The target is an ABM domain-containing protein from a Halieaceae bacterium.

Target sequence: MKFSVRRLFSLNCLLLSLHVSAEPPIDNAVMVLFEADIAEGALSEVQALMTRMVAFNEPDEPETLVYRAFISEDGKRITFMETYSDAAAMLFHDERFTQHFADDLFRLTANHRLATYGAVSEQYKAFAAASGFTVEYNDLVSGFSR

Starting minibinder: NSEEKLKKSIAIFEVLLEFLEEDMEEFEELAEKAKEGDEEAAKKLAKTLRDISNLLTMIKERMESIIKEMEKQ

Computed backbone of the complex, before any changes:
């Protein structure tokens, strides 16, 4: 691993950036669907875990634009519906998830499905592979939002 | 097992370090282009710096997790 701190702190370039002005972010949003079966007898524990995950993520993940946890009507499956401003935001979230919640969530659930919709990055794909995630990647063909 | 968990955690740590290097190189490239008047590059500087900041947070937490795991060995 090689890097130079000097490359990180070019003050002249930061001052130049301020003079050109900040620009609105390019819409590189990535949507995520995560689904799993709730393990036998685990409903209450999974609901509590999902509540803690939402509460943990909200204050410290400003680029996680949507993060919603659902339980199916029959109480047998969970779904997370998530939106990230870009692939880097998704990476930040997934590392925090892995560090704080993955062991508990995967112990309490089975038959996992993880799907992404939008432009992911080679960094995210490398992270997912190293983490042992099986991801269904879906590229945008066309769309709009209001 | 504990040994396999540690090996995976180290592999993730190495991947995160690679990402930091890549983003630092991108920041330097964008900064040079912005100095030459490239407005598109200038607009990306703050975002790239934020991505680097997030990577540093991830790396710090991953190192702490690895240290804890090594201390169990």
């Amino acid at each position: 691993m090689k890097f130079s701190v000097r490359r990180l702190f070019s003050l002249n370039c930061l001052l130049l950036s301020l003079h050109v002005s900040a620009e609105p972010p390019i819409d590189n949003a990535v949507m995520v669907l995560f689904e799993a079966d709730i393990a036998e007898g685990a409903l209450s524990e999974v609901q509590a875990l999902m509540t803690r995950m939402v509460a943990f993520n909200e204050p410290d993940e400003p680029e996680t634009l949507v993060y919603r946890a659902f339980i199916s009507e029959d109480g047998k499956r969970i779904t997370f519906m998530e939106t990230y401003s870009d692939a880097a935001a998704m990476l930040f979230h997934d590392e925090r998830f892995t560090q704080h919640f993955a062991d508990d969530l995967f112990r309490l659930t089975a038959n996992h499905r993880l799907a992404t919709y939008g432009a992911v990055s080679e960094q995210y794909k490398a992270f997912a592979a190293a983490s042992g995630f099986t991801v269904e990647y879906n590229d945008l063909v066309s769309g709009f939002s209001r | 097992n504990s040994e396999e968990k540690l090996k995976k955690s180290i592999a993730i740590f190495e991947v995160l370090l690679e990402f930091l290097e890549e983003d630092m190189e991108e920041f330097e490239e964008l900064a040079e282009k912005a100095k030459e008047g490239d407005e598109e590059a200038a607009k990306k500087l703050a975002k790239t710096l934020r991505d680097i900041s997030n990577l540093l947070t991830m790396i710090k937490e991953r190192m702490e997790s690895i240290i804890k795991e090594m201390e169990k060995q």

All structures and outcomes here are model predictions, untested by experiment.

## Step 1

Do valine in place of Lys43, tyrosine in place of Leu49 and aspartate in place of Ser65 render the binder less effective?

Result: No; it is predicted to be about equally effective, and the parent sequence stays. These helix 2 substitutions give up a salt bridge to the target's Glu23 and a hydrogen bond to its Gln99. The pose shifts, and Tyr49 reaches target Asn12 and Leu15, perhaps compensating.

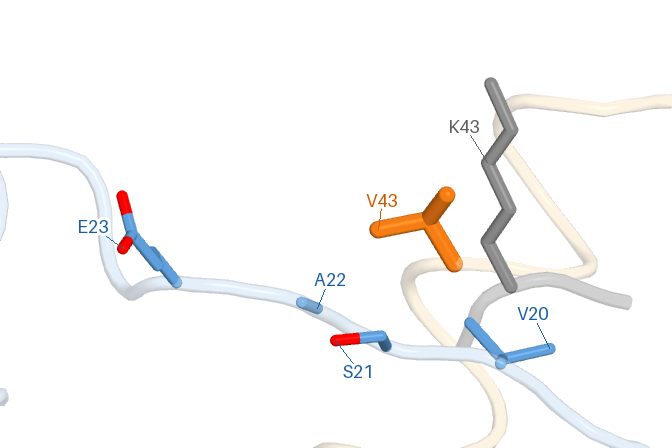
Valine in place of Lys43 near target Val20, Ala22 and Glu23, with the old side chain gray, the new orange and target residues blue. In every panel, a dashed line is a polar contact in that particular model; the discussion ignores those that don't recur across predictions.

## Step 2

Does a variant with lysine in place of Glu18, glutamine in place of Met24 and threonine in place of Ser65 hold the target more tightly?

Result: Seemingly yes, by prediction, and it becomes the parent sequence. In helix 1, Gln24 trades methionine's contact with target Phe3 for Arg7 and Leu8, a partly polar patch that may suit an amide. Lys18 grazes target Met1, while Thr65 keeps a hydroxyl and the hydrogen bond to target Gln99. No substitution can be credited alone.

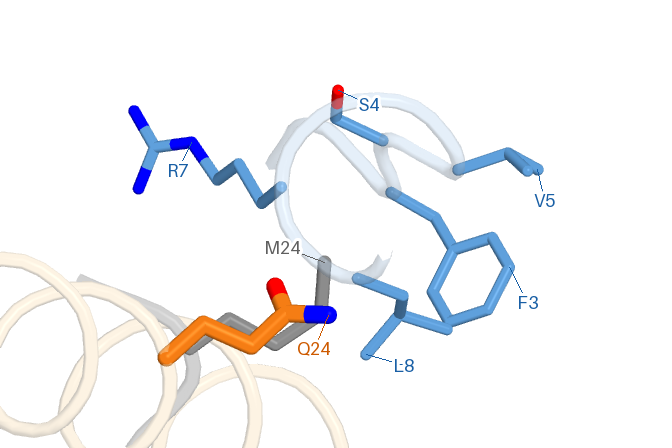
Glutamine in place of Met24 near target Phe3, Arg7 and Leu8.

## Step 3

If the binder carried phenylalanine in place of Leu17, tyrosine in place of Phe19 and tryptophan in place of Asp23, would binding get stronger?

Result: No, it is predicted to weaken, so the parent sequence stays. On helix 1, Tyr19 gains backbone hydrogen bonds but leaves the target's Ala126 and Phe127. Phe17 loses target Met1, and Trp23 swaps a hydrogen bond to target Gln123 for contact with Ala88. The added bulk may fit poorly.

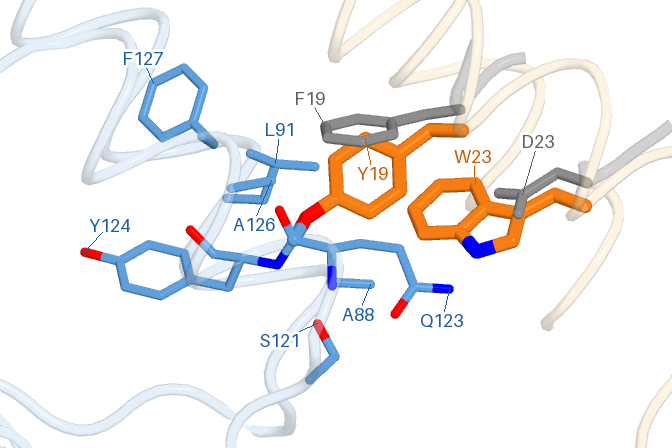
Tyrosine in place of Phe19 and tryptophan in place of Asp23 near target Ala88, Gln123 and Phe127.

## Step 4

Do phenylalanine in place of Leu16, valine in place of Gln24 and glutamine in place of Arg50 make the binder less effective?

Result: Yes, far less in the prediction, and all are dropped. Phe16 presses against target Glu95 and Phe127, but the shorter Val24 misses target Arg7 and Leu8. Position 50 skims target Glu63 either way. The pose shifts and helix 1 loses several hydrophobic contacts, possibly displaced by the new ring.

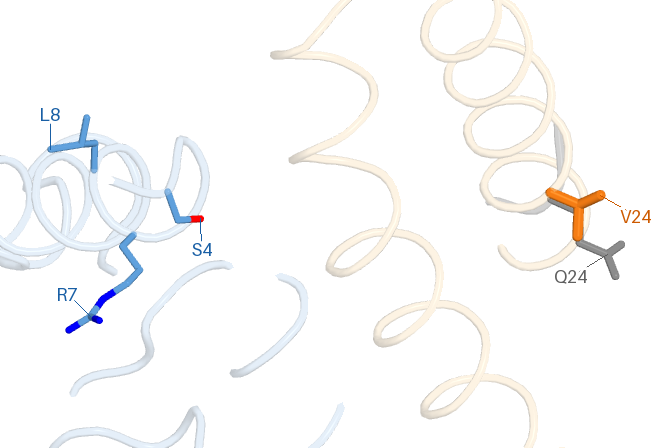
Valine in place of Gln24 near target Arg7 and Leu8.

## Step 5

Does a variant with phenylalanine in place of Glu22, arginine in place of Lys47, histidine in place of Asn54 and asparagine in place of Arg62 hold on more tightly?

Result: Seemingly not; its predicted grip loosens greatly, and it is set aside. Arg47 and His54 keep their target partners, Asp86 and Phe92, though the pose moves. Phe22 cannot hydrogen-bond to target Gln123. Short, neutral Asn62 forfeits helix 2's salt bridge to target Glu95 and hydrogen bond to Thr98, plausibly a costly loss.

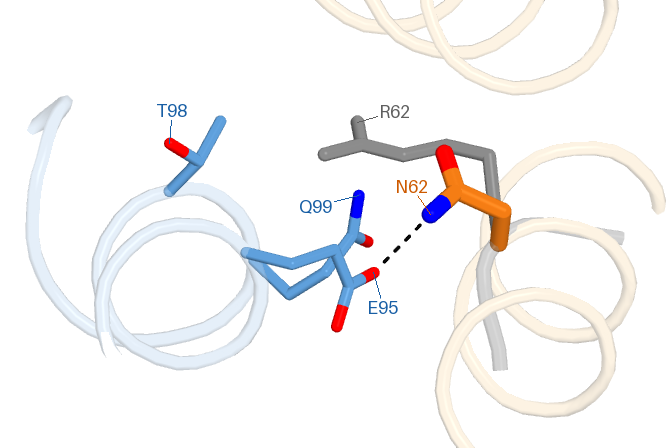
Asparagine in place of Arg62 near target Glu95, Thr98 and Gln99.

## Step 6

With alanine in place of Lys18, Phe19 and Leu45, and lysine in place of Asn54, would binding get stronger?

Result: No, predicted binding stays about the same, and the parent sequence stands. Ala18 and Ala45 shed only faint contacts. Ala19 touches just Gln123 of the target, hydrogen-bonding through the backbone, while binder Val15 takes over target Ala126 and Phe127. Lys54 adds a salt bridge to target Glu63. The large ring at 19 looks dispensable.

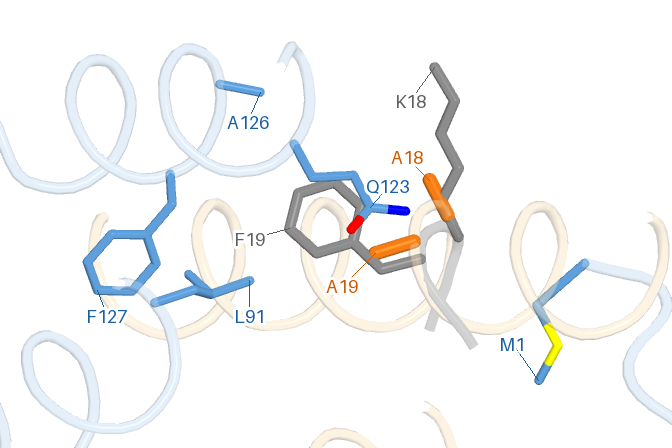
Alanine in place of Phe19 and Lys18 near target Met1, Gln123 and Phe127.

## Step 7

Do asparagine in place of Ile12, tyrosine in place of Lys47, alanine in place of Asp51 and aspartate in place of Asn54 render the binder less effective?

Result: Yes, far less by prediction, and none is kept. No reliable complex emerges, so only the old contacts offer clues. Ile12 in helix 1 lies against target Phe127, Ala130 and Ser131, a largely nonpolar surface likely to disfavor asparagine. Tyrosine also removes the charge that pairs Lys47 with target Asp86.

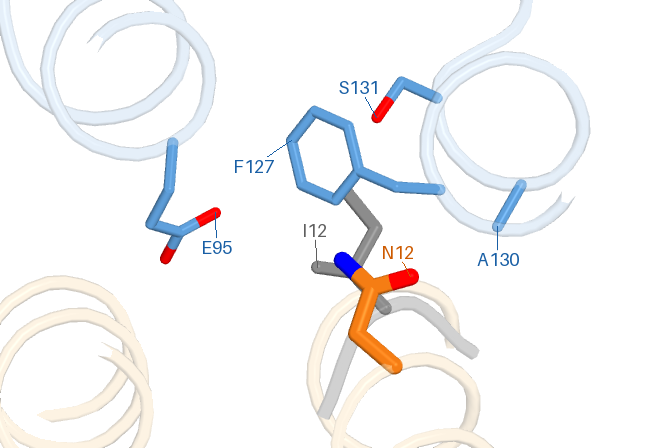
Asparagine in place of Ile12, overlaid on the parent's pose, near target Phe127, Ala130 and Ser131.

## Step 8

Does a variant with methionine in place of Leu17, threonine in place of Phe19 and phenylalanine in place of Ile52 grip more tightly?

Result: Seemingly not; the modelled grip loosens, and the parent sequence remains. Met17 loses target Met1, and Phe52 finds no steady partner. Thr19 touches only target Gln123, to which binder Asp23 no longer hydrogen-bonds. A branched side chain may disturb that pairing.

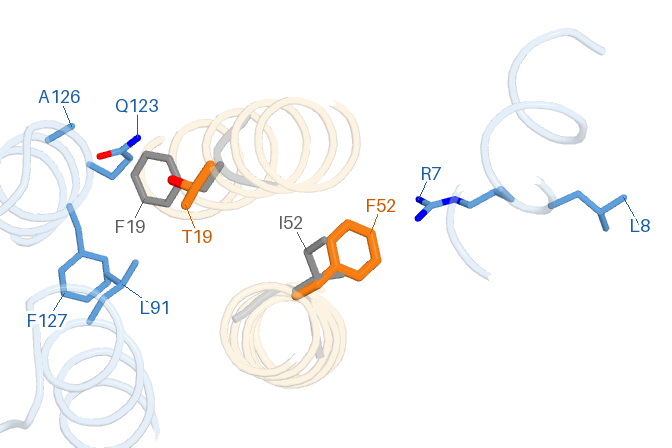
Threonine in place of Phe19 and phenylalanine in place of Ile52 near target Leu8, Gln123 and Phe127.

## Step 9

If the binder carried glutamine in place of Glu21, aspartate in place of Glu22 and alanine in place of Leu45, would binding strengthen?

Result: No, it is expected to stay about the same, and nothing carries forward. Positions 21 and 45 lose only glancing contacts. The shorter Asp22 drops the hydrogen bond to target Gln123, suggesting that this bond is not essential.

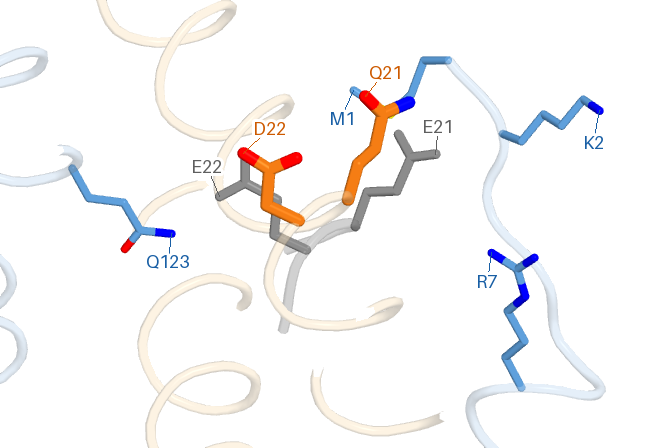
Glutamine in place of Glu21 and aspartate in place of Glu22 near target Met1, Arg7 and Gln123.

## Step 10

Do alanine in place of Lys18, isoleucine in place of Lys47, phenylalanine in place of Leu49 and proline in place of Asn54 make the binder less effective?

Result: Yes, it is predicted to be far less effective, with no dependable placement, and is discarded. Isoleucine cannot form a salt bridge with target Asp86. Proline, lacking a backbone NH, may distort helix 2 where it meets target Phe92.

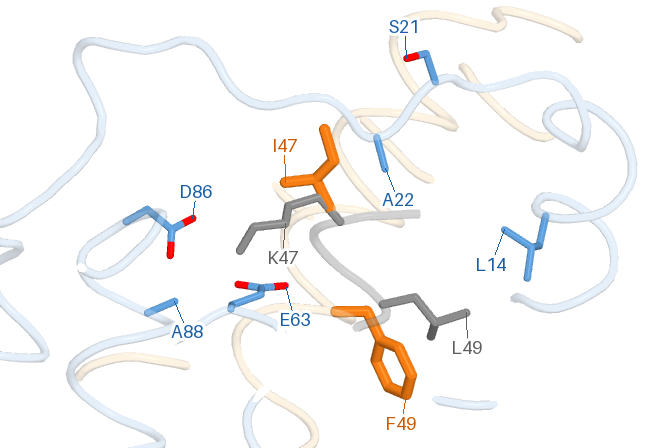
Isoleucine in place of Lys47 and phenylalanine in place of Leu49, overlaid on the parent's pose, near target Leu14, Glu63 and Asp86.

## Step 11

Does a variant with alanine in place of Leu20 and Glu61, proline in place of Ala31 and phenylalanine in place of Leu49 hold on more tightly?

Result: Seemingly not; its predicted grip is far looser, and the parent sequence stays. The docking is uncertain. Leu20 normally rests on target Phe3, which alanine may not reach, and Glu61 brushes target Gln99 and His100. Proline could also kink helix 1.

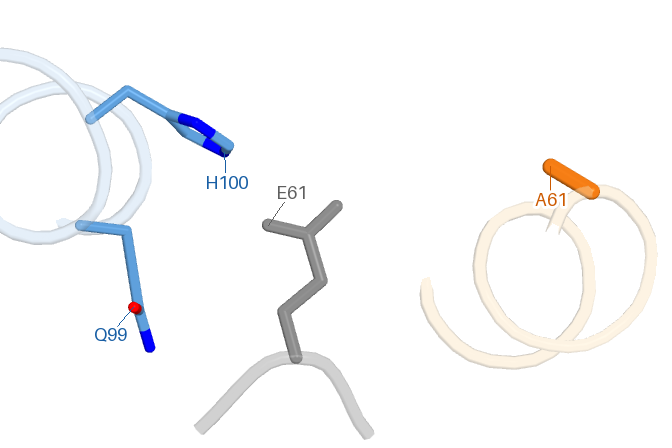
Alanine in place of Glu61, overlaid on the parent's pose, near target Gln99 and His100.

## Step 12

With aspartate in place of Glu25 and Asn54, and leucine in place of Phe27, would binding get stronger?

Result: No, computed binding stays about the same, as does the parent sequence. Asp25 loses a salt bridge to target Arg7, position 27 remains without a steady partner, and the pose shifts. Asp54 still meets target Phe92, so it probably does not explain step 7 alone.

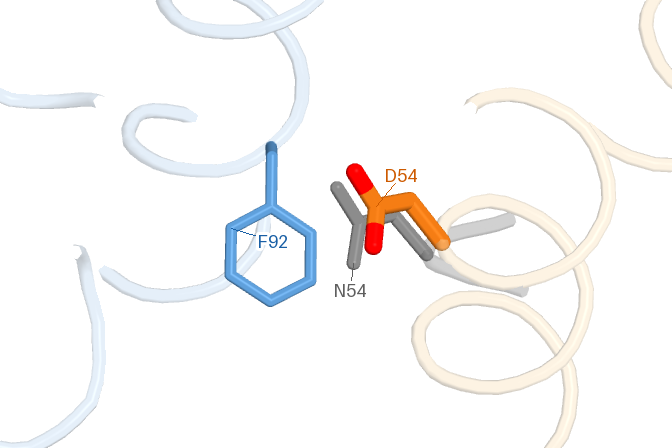
Aspartate in place of Asn54 beside target Phe92.

## Step 13

Do histidine in place of Ile12 and asparagine in place of Lys43 and Glu61 render the binder less effective?

Result: Yes, far less in the model, which cannot settle on a complex; none is retained. Lys43, which lies against target Val20, proved replaceable in step 1. Suspicion falls more on a second polar residue at 12, facing target Phe127, or on losing Glu61 again.

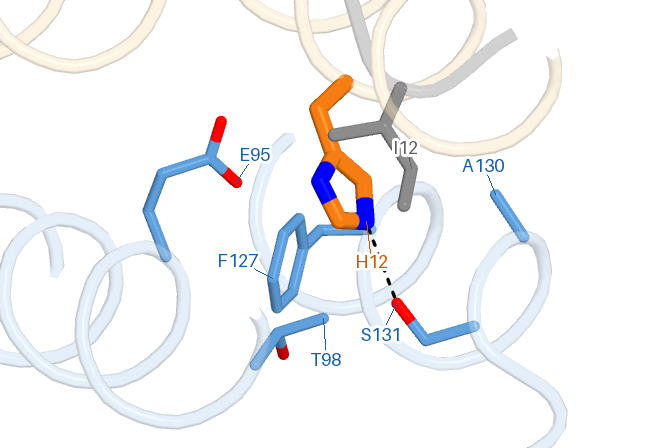
Histidine in place of Ile12 near target Phe127, Ala130 and Ser131.

## Step 14

Does a variant with leucine in place of Lys5, asparagine in place of Phe27 and phenylalanine in place of Leu56 grip more tightly?

Result: Seemingly not; the predicted grip loosens sharply, with no trustworthy pose, and the variant is dropped. Leucine removes the salt bridge from the start of helix 1 to target Asp103. Positions 27 and 56 have little target contact, so any harm there may come through the binder's own fold.

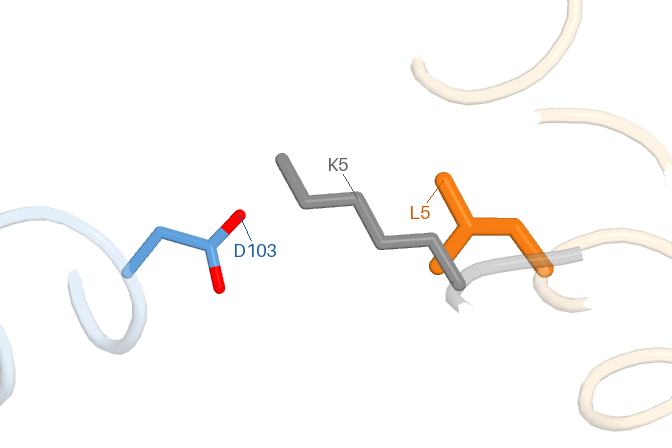
Leucine in place of Lys5, overlaid on the parent's pose, beside target Asp103.

## Step 15

If the binder carried aspartate in place of Lys18, leucine in place of Phe19 and proline in place of Arg50, would binding strengthen?

Result: No, it is expected to weaken, and the parent sequence holds. Asp18 and Pro50 lose faint contacts, and proline may strain helix 2. Like threonine, Leu19 touches only target Gln123, and binder Asp23 again loses its hydrogen bond there.

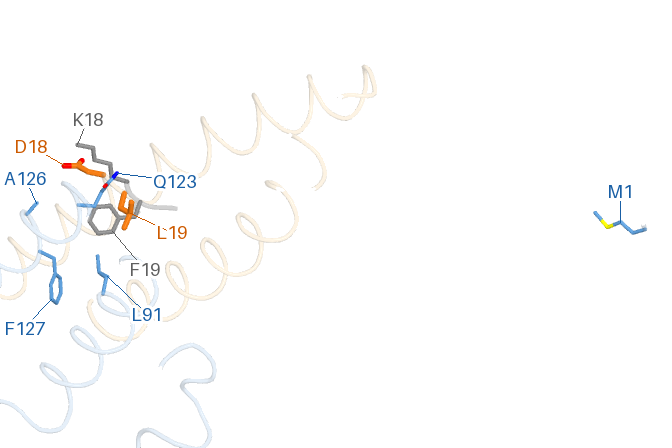
Leucine in place of Phe19 and aspartate in place of Lys18 near target Met1, Gln123 and Phe127.

## Step 16

Do glutamine in place of Lys8, tyrosine in place of Phe13, alanine in place of Phe19 and glycine in place of Met63 make the binder less effective?

Result: No, it is predicted to be more effective and becomes the parent sequence. Gln8 keeps lysine's contact with target Ser131 and adds a hydrogen bond to its backbone. Ala19 again bonds to target Gln123, with binder Val15 covering target Ala126 and Phe127. Positions 13 and 63 have no steady target contact. Since Ala19 also appears in the unchanged outcome of step 6, it cannot claim the gain alone.

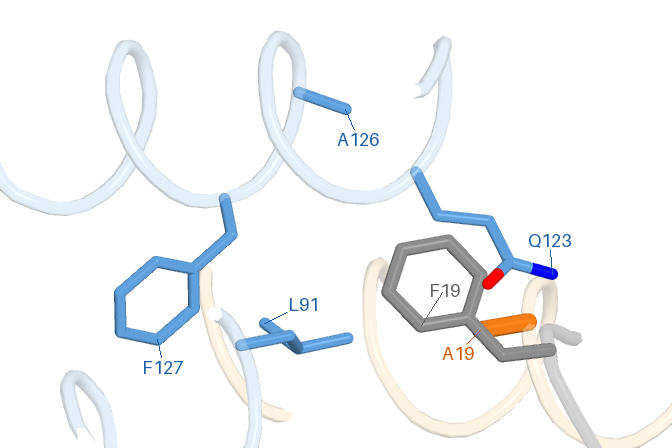
Alanine in place of Phe19 near target Leu91, Gln123, Ala126 and Phe127.

## Step 17

Does a variant with glutamate in place of Ala19, glutamine in place of Glu28 and valine in place of Glu61 hold on more tightly?

Result: Seemingly not; its predicted grip loosens greatly, and the parent sequence stays. The pose shifts, and positions 19 and 23 both lose their hydrogen bonds to target Gln123. Neutral Gln28 gives up the salt bridge to target Arg7, while Val61 touches target Gln99 without the former backbone hydrogen bond. These polar losses probably add up.

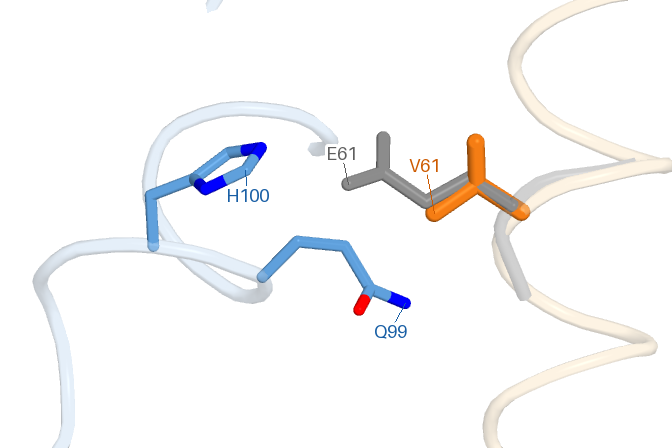
Valine in place of Glu61 near target Gln99 and His100.

## What the target wants

The best design, predicted to bind better than the start, combines the substitutions of steps 2 and 16: NSEEKLKQSIAIYEVLLKALEEDQEEFEELAEKAKEGDEEAAKKLAKTLRDISNLLTMIKERGETIIKEMEKQ

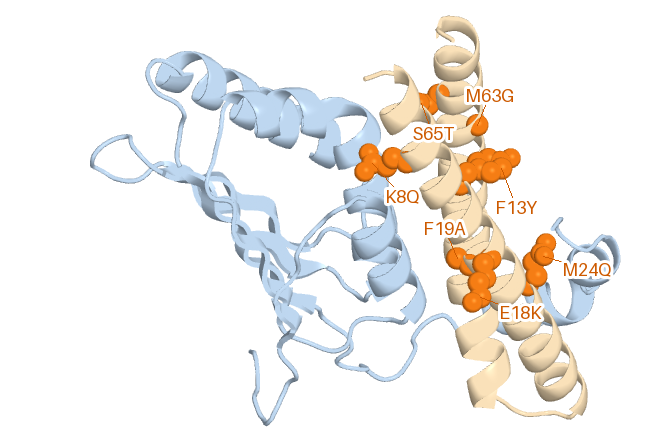
The final complex, with the target pale blue, the binder pale orange and side chains that differ from the start as orange spheres.

On binder helix 1, the predictions favor hydrophobic Ile12 and Val15 against target Phe127 and its neighbors. They favor a small alanine at 19, with Asp23 hydrogen-bonding to target Gln123. Lys5 and Glu28 supply opposite charges for target Asp103 and Arg7, and Gln8 offers an amide to target Ser131.

On helix 2, they favor positive Lys47, Arg50 and Arg62 facing the target's acidic Glu63, Asp86 and Glu95. Nonpolar Met58 covers target Leu91 and Phe92, while Glu61 and Thr65 hydrogen-bond to target Gln99.

The predictions disfavor helical prolines, polar residues at 12, tyrosine, threonine, leucine or glutamate at 19, and replacing Lys47 or Glu61. Every step changes several residues together, so each of these preferences remains an inference.